Mutating a Minibinder Against a Hydrophobic Surface Binding Protein A Domain

The target is a hydrophobic surface binding protein A-domain-containing protein from Mycosphaerellaceae, or possibly one domain of it.

Target sequence: MRGLTLLLLAPFALASPIQKRATAQDVNNDITGIDRAVRKLTAAVSAYQGGIQESEPVFAAALGIHAINRKGYADANAAPSFTSAESKAIVDNVNDSVGVSIPEGVKVIEAKKPLFDDADLTSVVKATIDLLKTDHETFLL

Starting binder: SFAKLLKLFRTMLAAFEENYARAVASGKASPELIKEMKENAEEFRKIVERRAKGEFKVPKKERKQMAKELKQLQ

Structure prediction before any mutation:
Amino acid sequence: MRGLTLLLLAPFALASPIQKRATAQDVNNDITGIDRAVRKLTAAVSAYQGGIQESEPVFAAALGIHAINRKGYADANAAPSFTSAESKAIVDNVNDSVGVSIPEGVKVIEAKKPLFDDADLTSVVKATIDLLKTDHETFLL
Amino acid sequence: SFAKLLKLFRTMLAAFEENYARAVASGKASPELIKEMKENAEEFRKIVERRAKGEFKVPKKERKQMAKELKQLQ
Repeated sequence: MRGLTLLLLAPFALASPIQKRATAQDVNNDITGIDRAVRKLTAAVSAYQGGIQESEPVFAAALGIHAINRKGYADANAAPSFTSAESKAIVDNVNDSVGVSIPEGVKVIEAKKPLFDDADLTSVVKATIDLLKTDHETFLL
Repeated sequence: SFAKLLKLFRTMLAAFEENYARAVASGKASPELIKEMKENAEEFRKIVERRAKGEFKVPKKERKQMAKELKQLQ
């Protein structure tokens, strides 16, 4: 393993007097919050009937997901190693929430592609998907 | 509003560029992903610039509304 492990562990060894560490529950709550935000985006896309100005709620919802993704990533980075039980609970929540809602959202966005294309928003939608895919380093692989 | 949407797009572009910088710095992003992000960011930036200059392609419904509003100003 590279020295990245030592760099990631050093803040936790020194962190008790400086910052409140995130818990497994914090991370789990972040995942639930992301799921809720993704479902809000899906609802906005489902309601979208075309037009540039009418797209504002869609991209506002997408930016909301981005903010929560970045908080969730920061909390996960600030958290100590989790127990096996904590890790299982997090994985189960991911699979039951964002693991369902994100693929559904992508499907709904794809179904609305002609409306976004007609509004000349094709590249905006593509960039939005890339933004959300890359909010966590695990999606960079 | 027009101004609100433009501000939203500028905010989204800034967020996208932050993620691009992190992807490059991480060393973990595939060359294919980096290329895709760069290309999509460039096209998005062009749309933001065109919208700011009023050069945006306007759907037929909006063109009819704009013409109606201009006629009412006479």

All structures and binding effects here are model predictions, and experiments might show something different.

True or false: with alanine 29 to leucine and asparagine 40 to isoleucine, the binder holds the target less well than at the start. True, it is predicted to bind far less well, and the starting design remains the running best. The binder's Ala29, in a loop, only grazes target Leu140, while Asn40, on the second helix, rests against target Lys126 and Ala127 and hydrogen bonds to Asp130. Isoleucine cannot make that bond, which may matter, but the variant has no reliable placement to inspect.

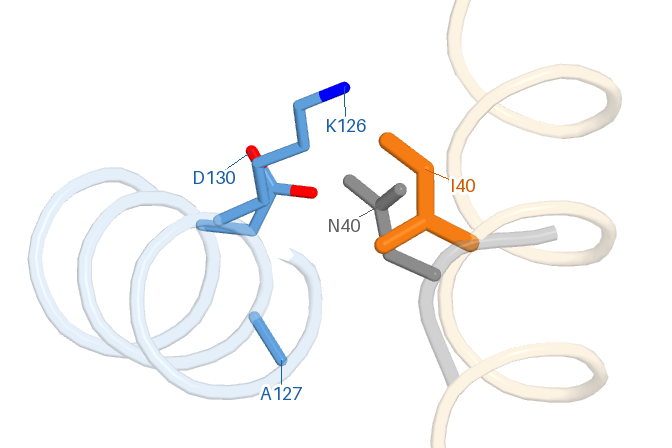
Asparagine 40 to isoleucine is overlaid near target Lys126, Ala127 and Asp130, with the old side chain gray, the new one orange and target residues blue. Only one of the repeated predictions is pictured each time, with dashes for its possible hydrogen bonds; the description keeps to bonds found in a majority of the models.

How do asparagine 40 to glutamine and arginine 51 to phenylalanine change affinity? They are predicted to raise it, and both are carried forward. The binder shifts on the target, and its longer Gln40 lies against target Asp130 and hydrogen bonds to Thr134. Phe51 touches target Ile52 as the arginine did, and a nonpolar ring may suit that neighbor better. Either mutation could be responsible.

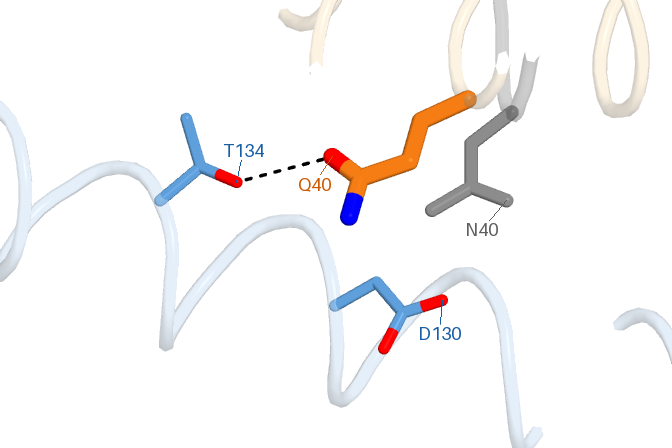
Asparagine 40 to glutamine is overlaid beside target Asp130 and Thr134.

Please excuse the basic question, but what do glutamine 40 to methionine, phenylalanine 44 to histidine and arginine 50 to methionine do to affinity? They sharply reduce it in the prediction, so none is kept. In the running best, these second-helix residues supply, respectively, a hydrogen bond to target Thr134, packing against Ala127 and a salt bridge to Asp120. No dependable complex emerges, perhaps because the mutations remove polar links while making a nonpolar contact more polar.

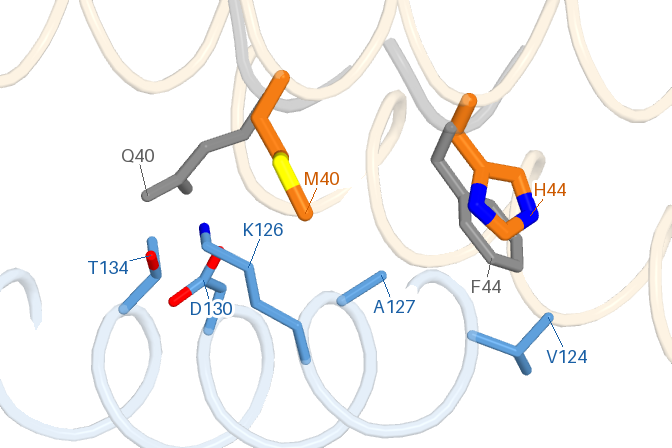
Glutamine 40 to methionine and phenylalanine 44 to histidine are overlaid near target Val124, Ala127, Asp130 and Thr134.

How would binding shift if the binder took on alanine 15 to phenylalanine, alanine 23 to methionine and lysine 57 to valine? It would be expected to weaken greatly, so the running best stands. On the first helix, Phe15 adds target Leu63 to the alanine's contacts with His66 and Leu131, and Met23 settles against target Thr138 and Leu141, which Ala23 only brushed. In the loop, Val57 keeps a backbone hydrogen bond to target Asp120 but loses the lysine's packing there. Binder Met12 and Met37 lose target Phe59 and Thr138, respectively, suggesting that added bulk disturbs the fit elsewhere.

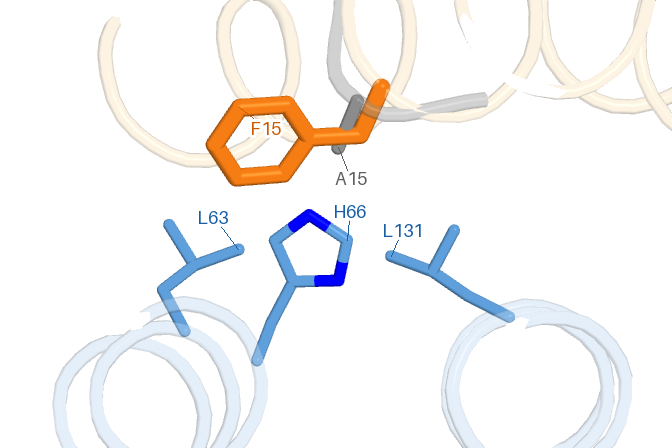
Alanine 15 to phenylalanine is shown with target Leu63, His66 and Leu131.

Does isoleucine 47 to glutamate reduce binding? No, predicted binding increases, and this becomes the running best. Both side chains lie against target Ser123, a polar neighbor that plausibly suits glutamate better. Elsewhere, binder Glu43 gains a salt bridge to target Lys126, and binder Asn19 gains a hydrogen bond to target Thr134 as Gln40 loses its own. The benefit of this lone mutation may therefore be partly indirect.

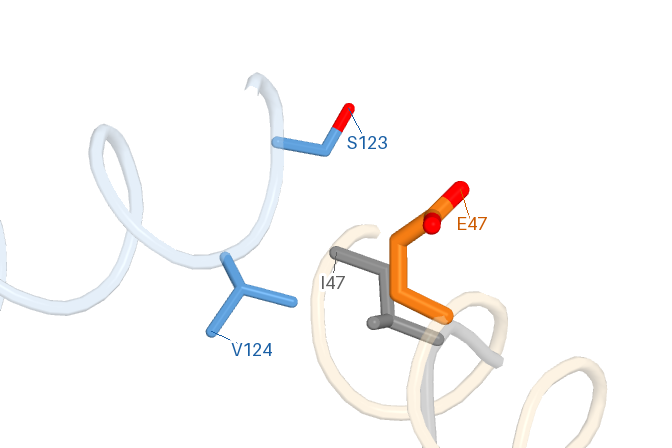
Isoleucine 47 to glutamate is shown with target Ser123 and Val124.

True or false: with leucine 8 to glutamine, phenylalanine 16 to methionine and arginine 63 to glutamine, the binder falls behind the running best. False; it is predicted to bind about as well, and the mutations are not adopted. On the first helix, Leu8 touches target Glu56 and Ala60, whereas Gln8 hydrogen bonds to the Glu56 backbone and lies against Phe59 and Leu63. Met16 keeps target Leu131 and trades Asp130 for Ala127. Binder position 63, on the third helix, makes no lasting contact either way.

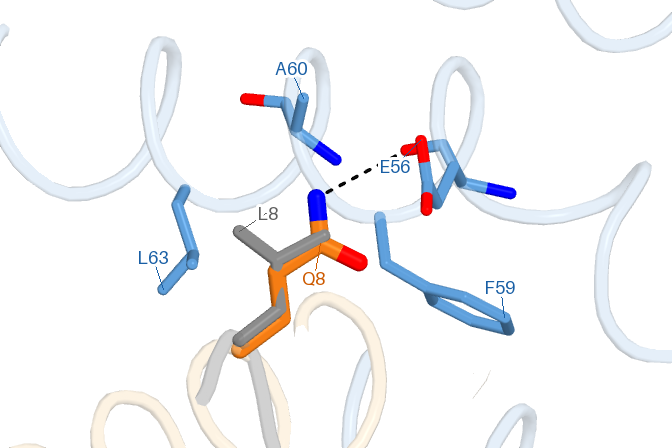
Leucine 8 to glutamine is shown with target Glu56, Phe59, Ala60 and Leu63.

How do phenylalanine 9 to methionine, arginine 22 to histidine and leucine 33 to tyrosine change affinity? They lower the computed affinity and are dropped. His22 replaces a like-charge encounter with target Arg70 by a hydrogen bond and also bonds to the Thr138 backbone, while Tyr33 adds a hydrogen bond to its target neighbor Glu137. But Met9 keeps target Phe59 without Val124, and binder Met12 loses target Leu63 and Thr128. The new polar bonds may not repay the lost central packing.

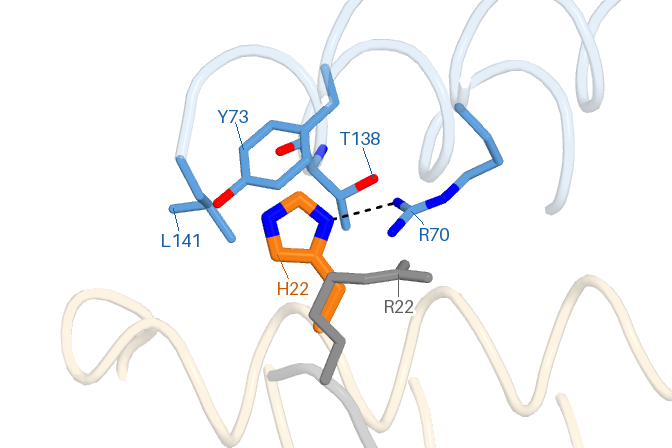
Arginine 22 to histidine is shown with target Arg70, Tyr73, Thr138 and Leu141.

What, simply put, do leucine 5 to tyrosine, leucine 33 to phenylalanine and glutamate 47 to lysine do to affinity? They cut predicted affinity severely, and the running best is unchanged. Binder Leu5 had rested against target Ile52 and Glu56, Leu33 against target Glu137, and Glu47 against target Ser123. The rings may crowd their sites, and lysine may be unwelcome near target Lys126, but the variant's placement is too uncertain to tell.

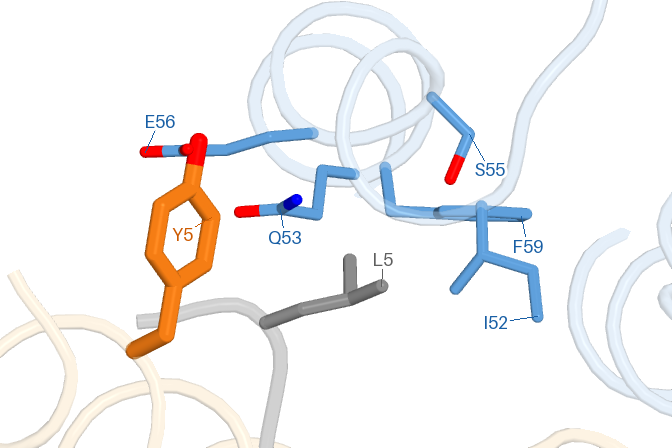
Leucine 5 to tyrosine is overlaid near target Ile52, Gln53, Glu56 and Phe59.

How would binding shift with leucine 5 to alanine, alanine 15 to tyrosine and alanine 23 to valine? It is predicted to weaken greatly, and all are discarded. There is no trustworthy bound structure, so we reason from the old contacts. Ala5 would offer less surface to target Ile52 and Glu56, while Tyr15 would need much more room beside target His66 and Leu131. Ala23 had scarcely reached the target.

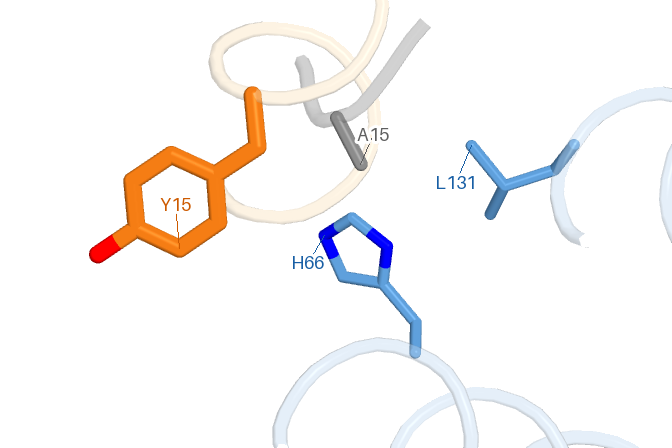
Alanine 15 to tyrosine is overlaid beside target His66 and Leu131.

Does leucine 8 to glutamine alone reduce binding? Yes, modelled binding falls steeply, so Leu8 stays. The binder can no longer be placed with confidence, possibly because a polar amide is a poor substitute against target Ala60 and the carbons of Glu56. Yet this mutation was tolerated with its companions in round six, a difference the contacts do not explain.

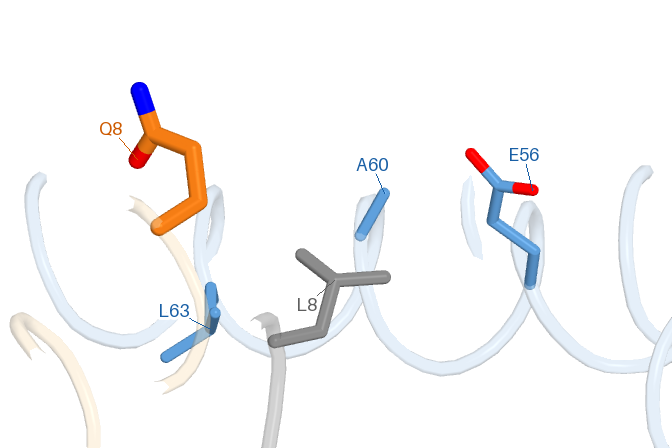
Leucine 8 to glutamine is overlaid near target Glu56, Ala60 and Leu63.

True or false: with leucine 8 to glutamine and phenylalanine 56 to tyrosine, the binder no longer matches the running best. True, it is predicted to bind less well, and the pair is set aside. Gln8 again bonds to the backbone of target Glu56 and touches Leu63, giving up Ala60. In the binder's loop, Tyr56 keeps target Ile52 and Asp120 but loses Val124. The salt bridge from binder Glu43 to target Lys126 also disappears, which may contribute.

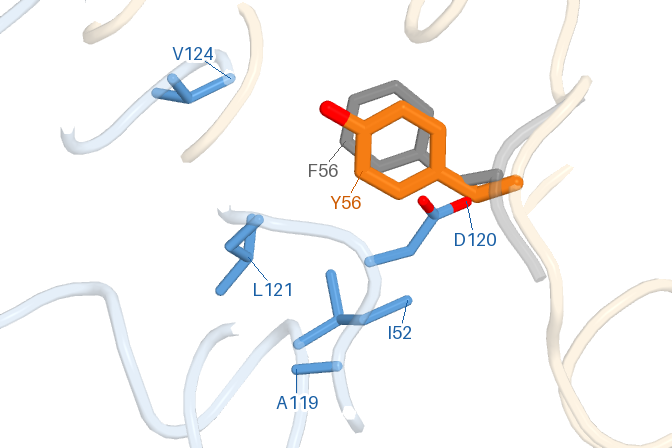
Phenylalanine 56 to tyrosine is shown with target Ile52, Asp120 and Val124.

How does phenylalanine 16 to methionine alone change affinity? It leaves predicted affinity about the same, and the running best stands. The side chain again moves from target Asp130 to Ala127 while holding Leu131. This site seems to accept a flexible nonpolar chain as readily as a ring.

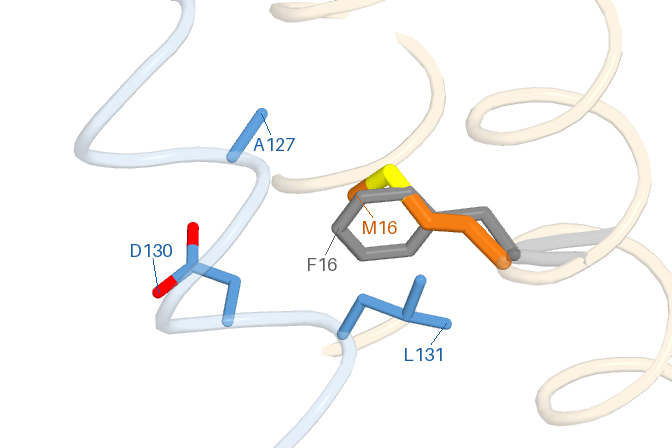
Phenylalanine 16 to methionine is shown with target Ala127, Asp130 and Leu131.

Forgive another basic question: what do phenylalanine 2 to tyrosine, phenylalanine 16 to methionine and phenylalanine 56 to tyrosine do to affinity? They raise it in the prediction, and all three enter the running best. Tyr2 keeps the old contacts with target Ile52 and Gln53, Met16 sits against target Ala127 and Leu131, and Tyr56 again lets go of target Val124. Binder Arg22 gains a hydrogen bond to target Thr138, while binder Lys57 loses its backbone bond to target Asp120. Since Met16 alone was neutral, the tyrosines may help, but neither is tested alone and the contacts give no clear reason.

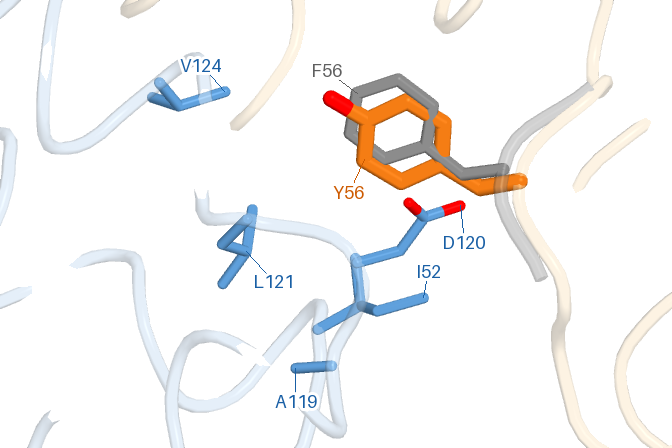
Phenylalanine 56 to tyrosine is shown among target Ile52, Ala119, Asp120, Leu121 and Val124.

How would binding shift if the binder took on asparagine 19 to aspartate and glutamate 47 to leucine? It would be expected to weaken sharply, so neither is kept. Asn19, on the first helix, hydrogen bonds to target Thr134 and Asp135. Asp19 gives up those bonds for a salt bridge to target Arg70 and sits close to Asp135, which probably repels it. Leu47 adds target Val124 to Ser123, but binder Arg50 loses its salt bridge to target Asp120. Both mutations may carry a cost.

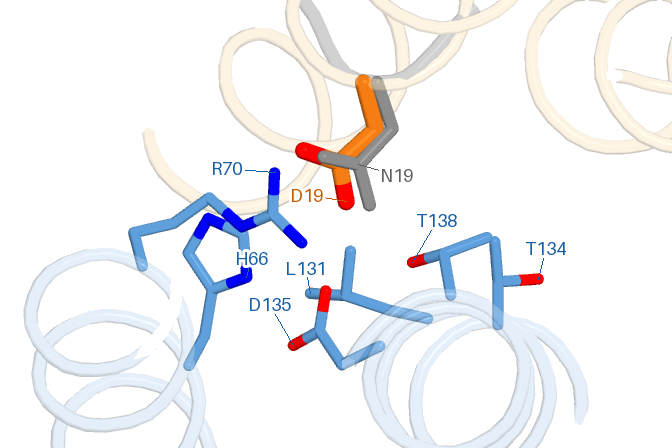
Asparagine 19 to aspartate is shown with target Arg70, Thr134 and Asp135.

Does phenylalanine 9 to tyrosine reduce binding? Yes, it reduces predicted binding, and Phe9 stays. Either ring lies against target Phe59 and Val124, so the likely difficulty is placing a hydroxyl in nonpolar surroundings. Farther along the helix, Arg22 loses its bond to target Thr138, and Ser26 loses touch with target Leu141.

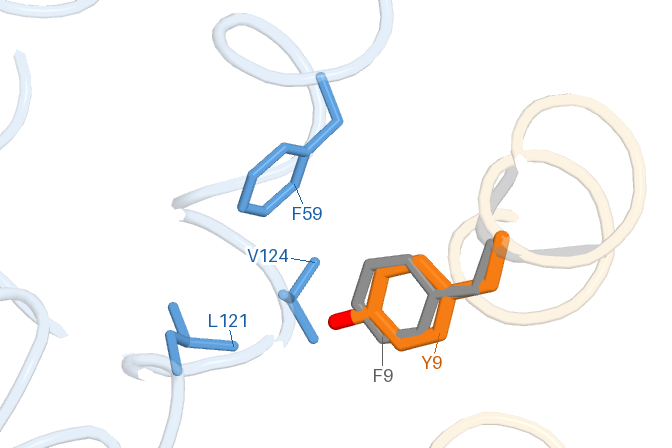
Phenylalanine 9 to tyrosine is shown with target Phe59, Leu121 and Val124.

True or false: with serine 26 to arginine, glutamine 40 to histidine and phenylalanine 44 to valine, the binder binds less well than the running best. True, and by a wide predicted margin, so none is adopted. Arg26 leaves target Leu141 and merely skims Thr138. His40 gains contact with target Ala127 and a hydrogen bond to Asp130, but the smaller Val44 keeps target Ala127 without Val124. Binder Met12 moves from target Leu63 toward Val124 and Ala127, perhaps into space the ring vacated.

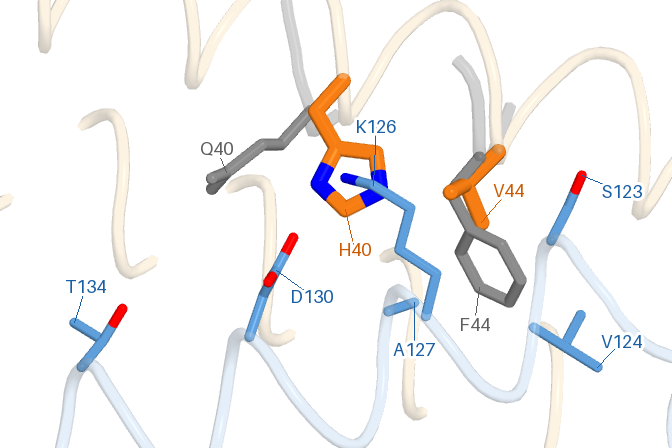
Glutamine 40 to histidine and phenylalanine 44 to valine are shown with target Val124, Ala127 and Asp130.

How do leucine 8 to methionine and glutamine 40 to asparagine change affinity? They are predicted to lower it, and the running best holds. Met8 adds target Phe59 and Leu63 to the leucine's contacts, and Asn40 regains its hydrogen bond to target Asp130. However, binder Arg22 and Ser26 lose their links to target Thr138 and Leu141, and binder Glu36 swaps one like-charged target neighbor, Glu137, for another, Asp130. Local gains may again be outweighed elsewhere.

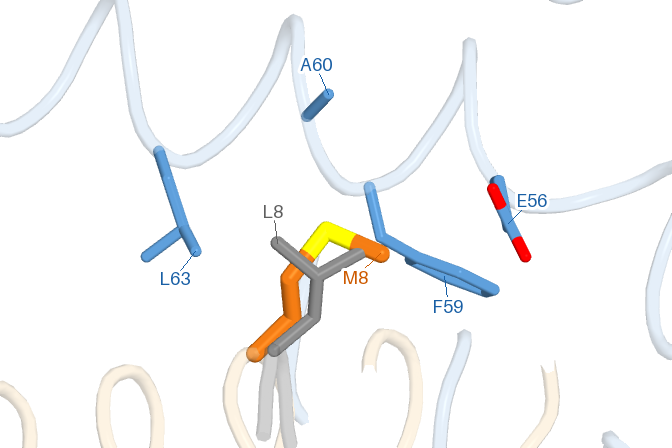
Leucine 8 to methionine is shown with target Glu56, Phe59, Ala60 and Leu63.

The best design overall comes from round thirteen and carries Tyr2, Met16, Gln40, Glu47, Phe51 and Tyr56. It is predicted to bind far better than the start, with a confidently modelled interface.

Final binder: SYAKLLKLFRTMLAAMEENYARAVASGKASPELIKEMKEQAEEFRKEVERFAKGEYKVPKKERKQMAKELKQLQ

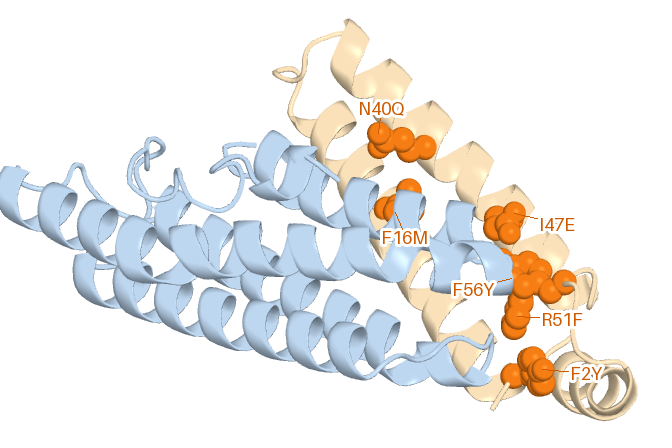
The final complex shows the target in pale blue and the binder in pale orange, with side chains that differ from the start as orange spheres.

What does this target want from a binder? The predictions favor a nonpolar center, with binder Leu5, Leu8, Phe9, Met12, Met16 and Phe44 covering target Ile52, Phe59, Ala60, Leu63, Val124, Ala127 and Leu131. Phenylalanine also serves at binder position 16, and aromatic residues at 2 and 56 flank target Ile52. Around this center they favor matched polar residues: Asn19 at target Thr134 and Asp135, Gln40 at target Asp130, Glu47 at target Ser123, and salt bridges from binder Glu43 and Arg50 to target Lys126 and Asp120.

The clearest predicted warnings, from single mutations, are against tyrosine at binder position 9 and glutamine at 8, although the latter's cost depends on its companions. Combined mutations argue more tentatively against rings at 15, resizing Leu5, a negative charge at 19, nonpolar residues at 40 and replacing Phe44. Throughout, the predictions favor preserving the fit of the whole interface over adding contacts at one spot.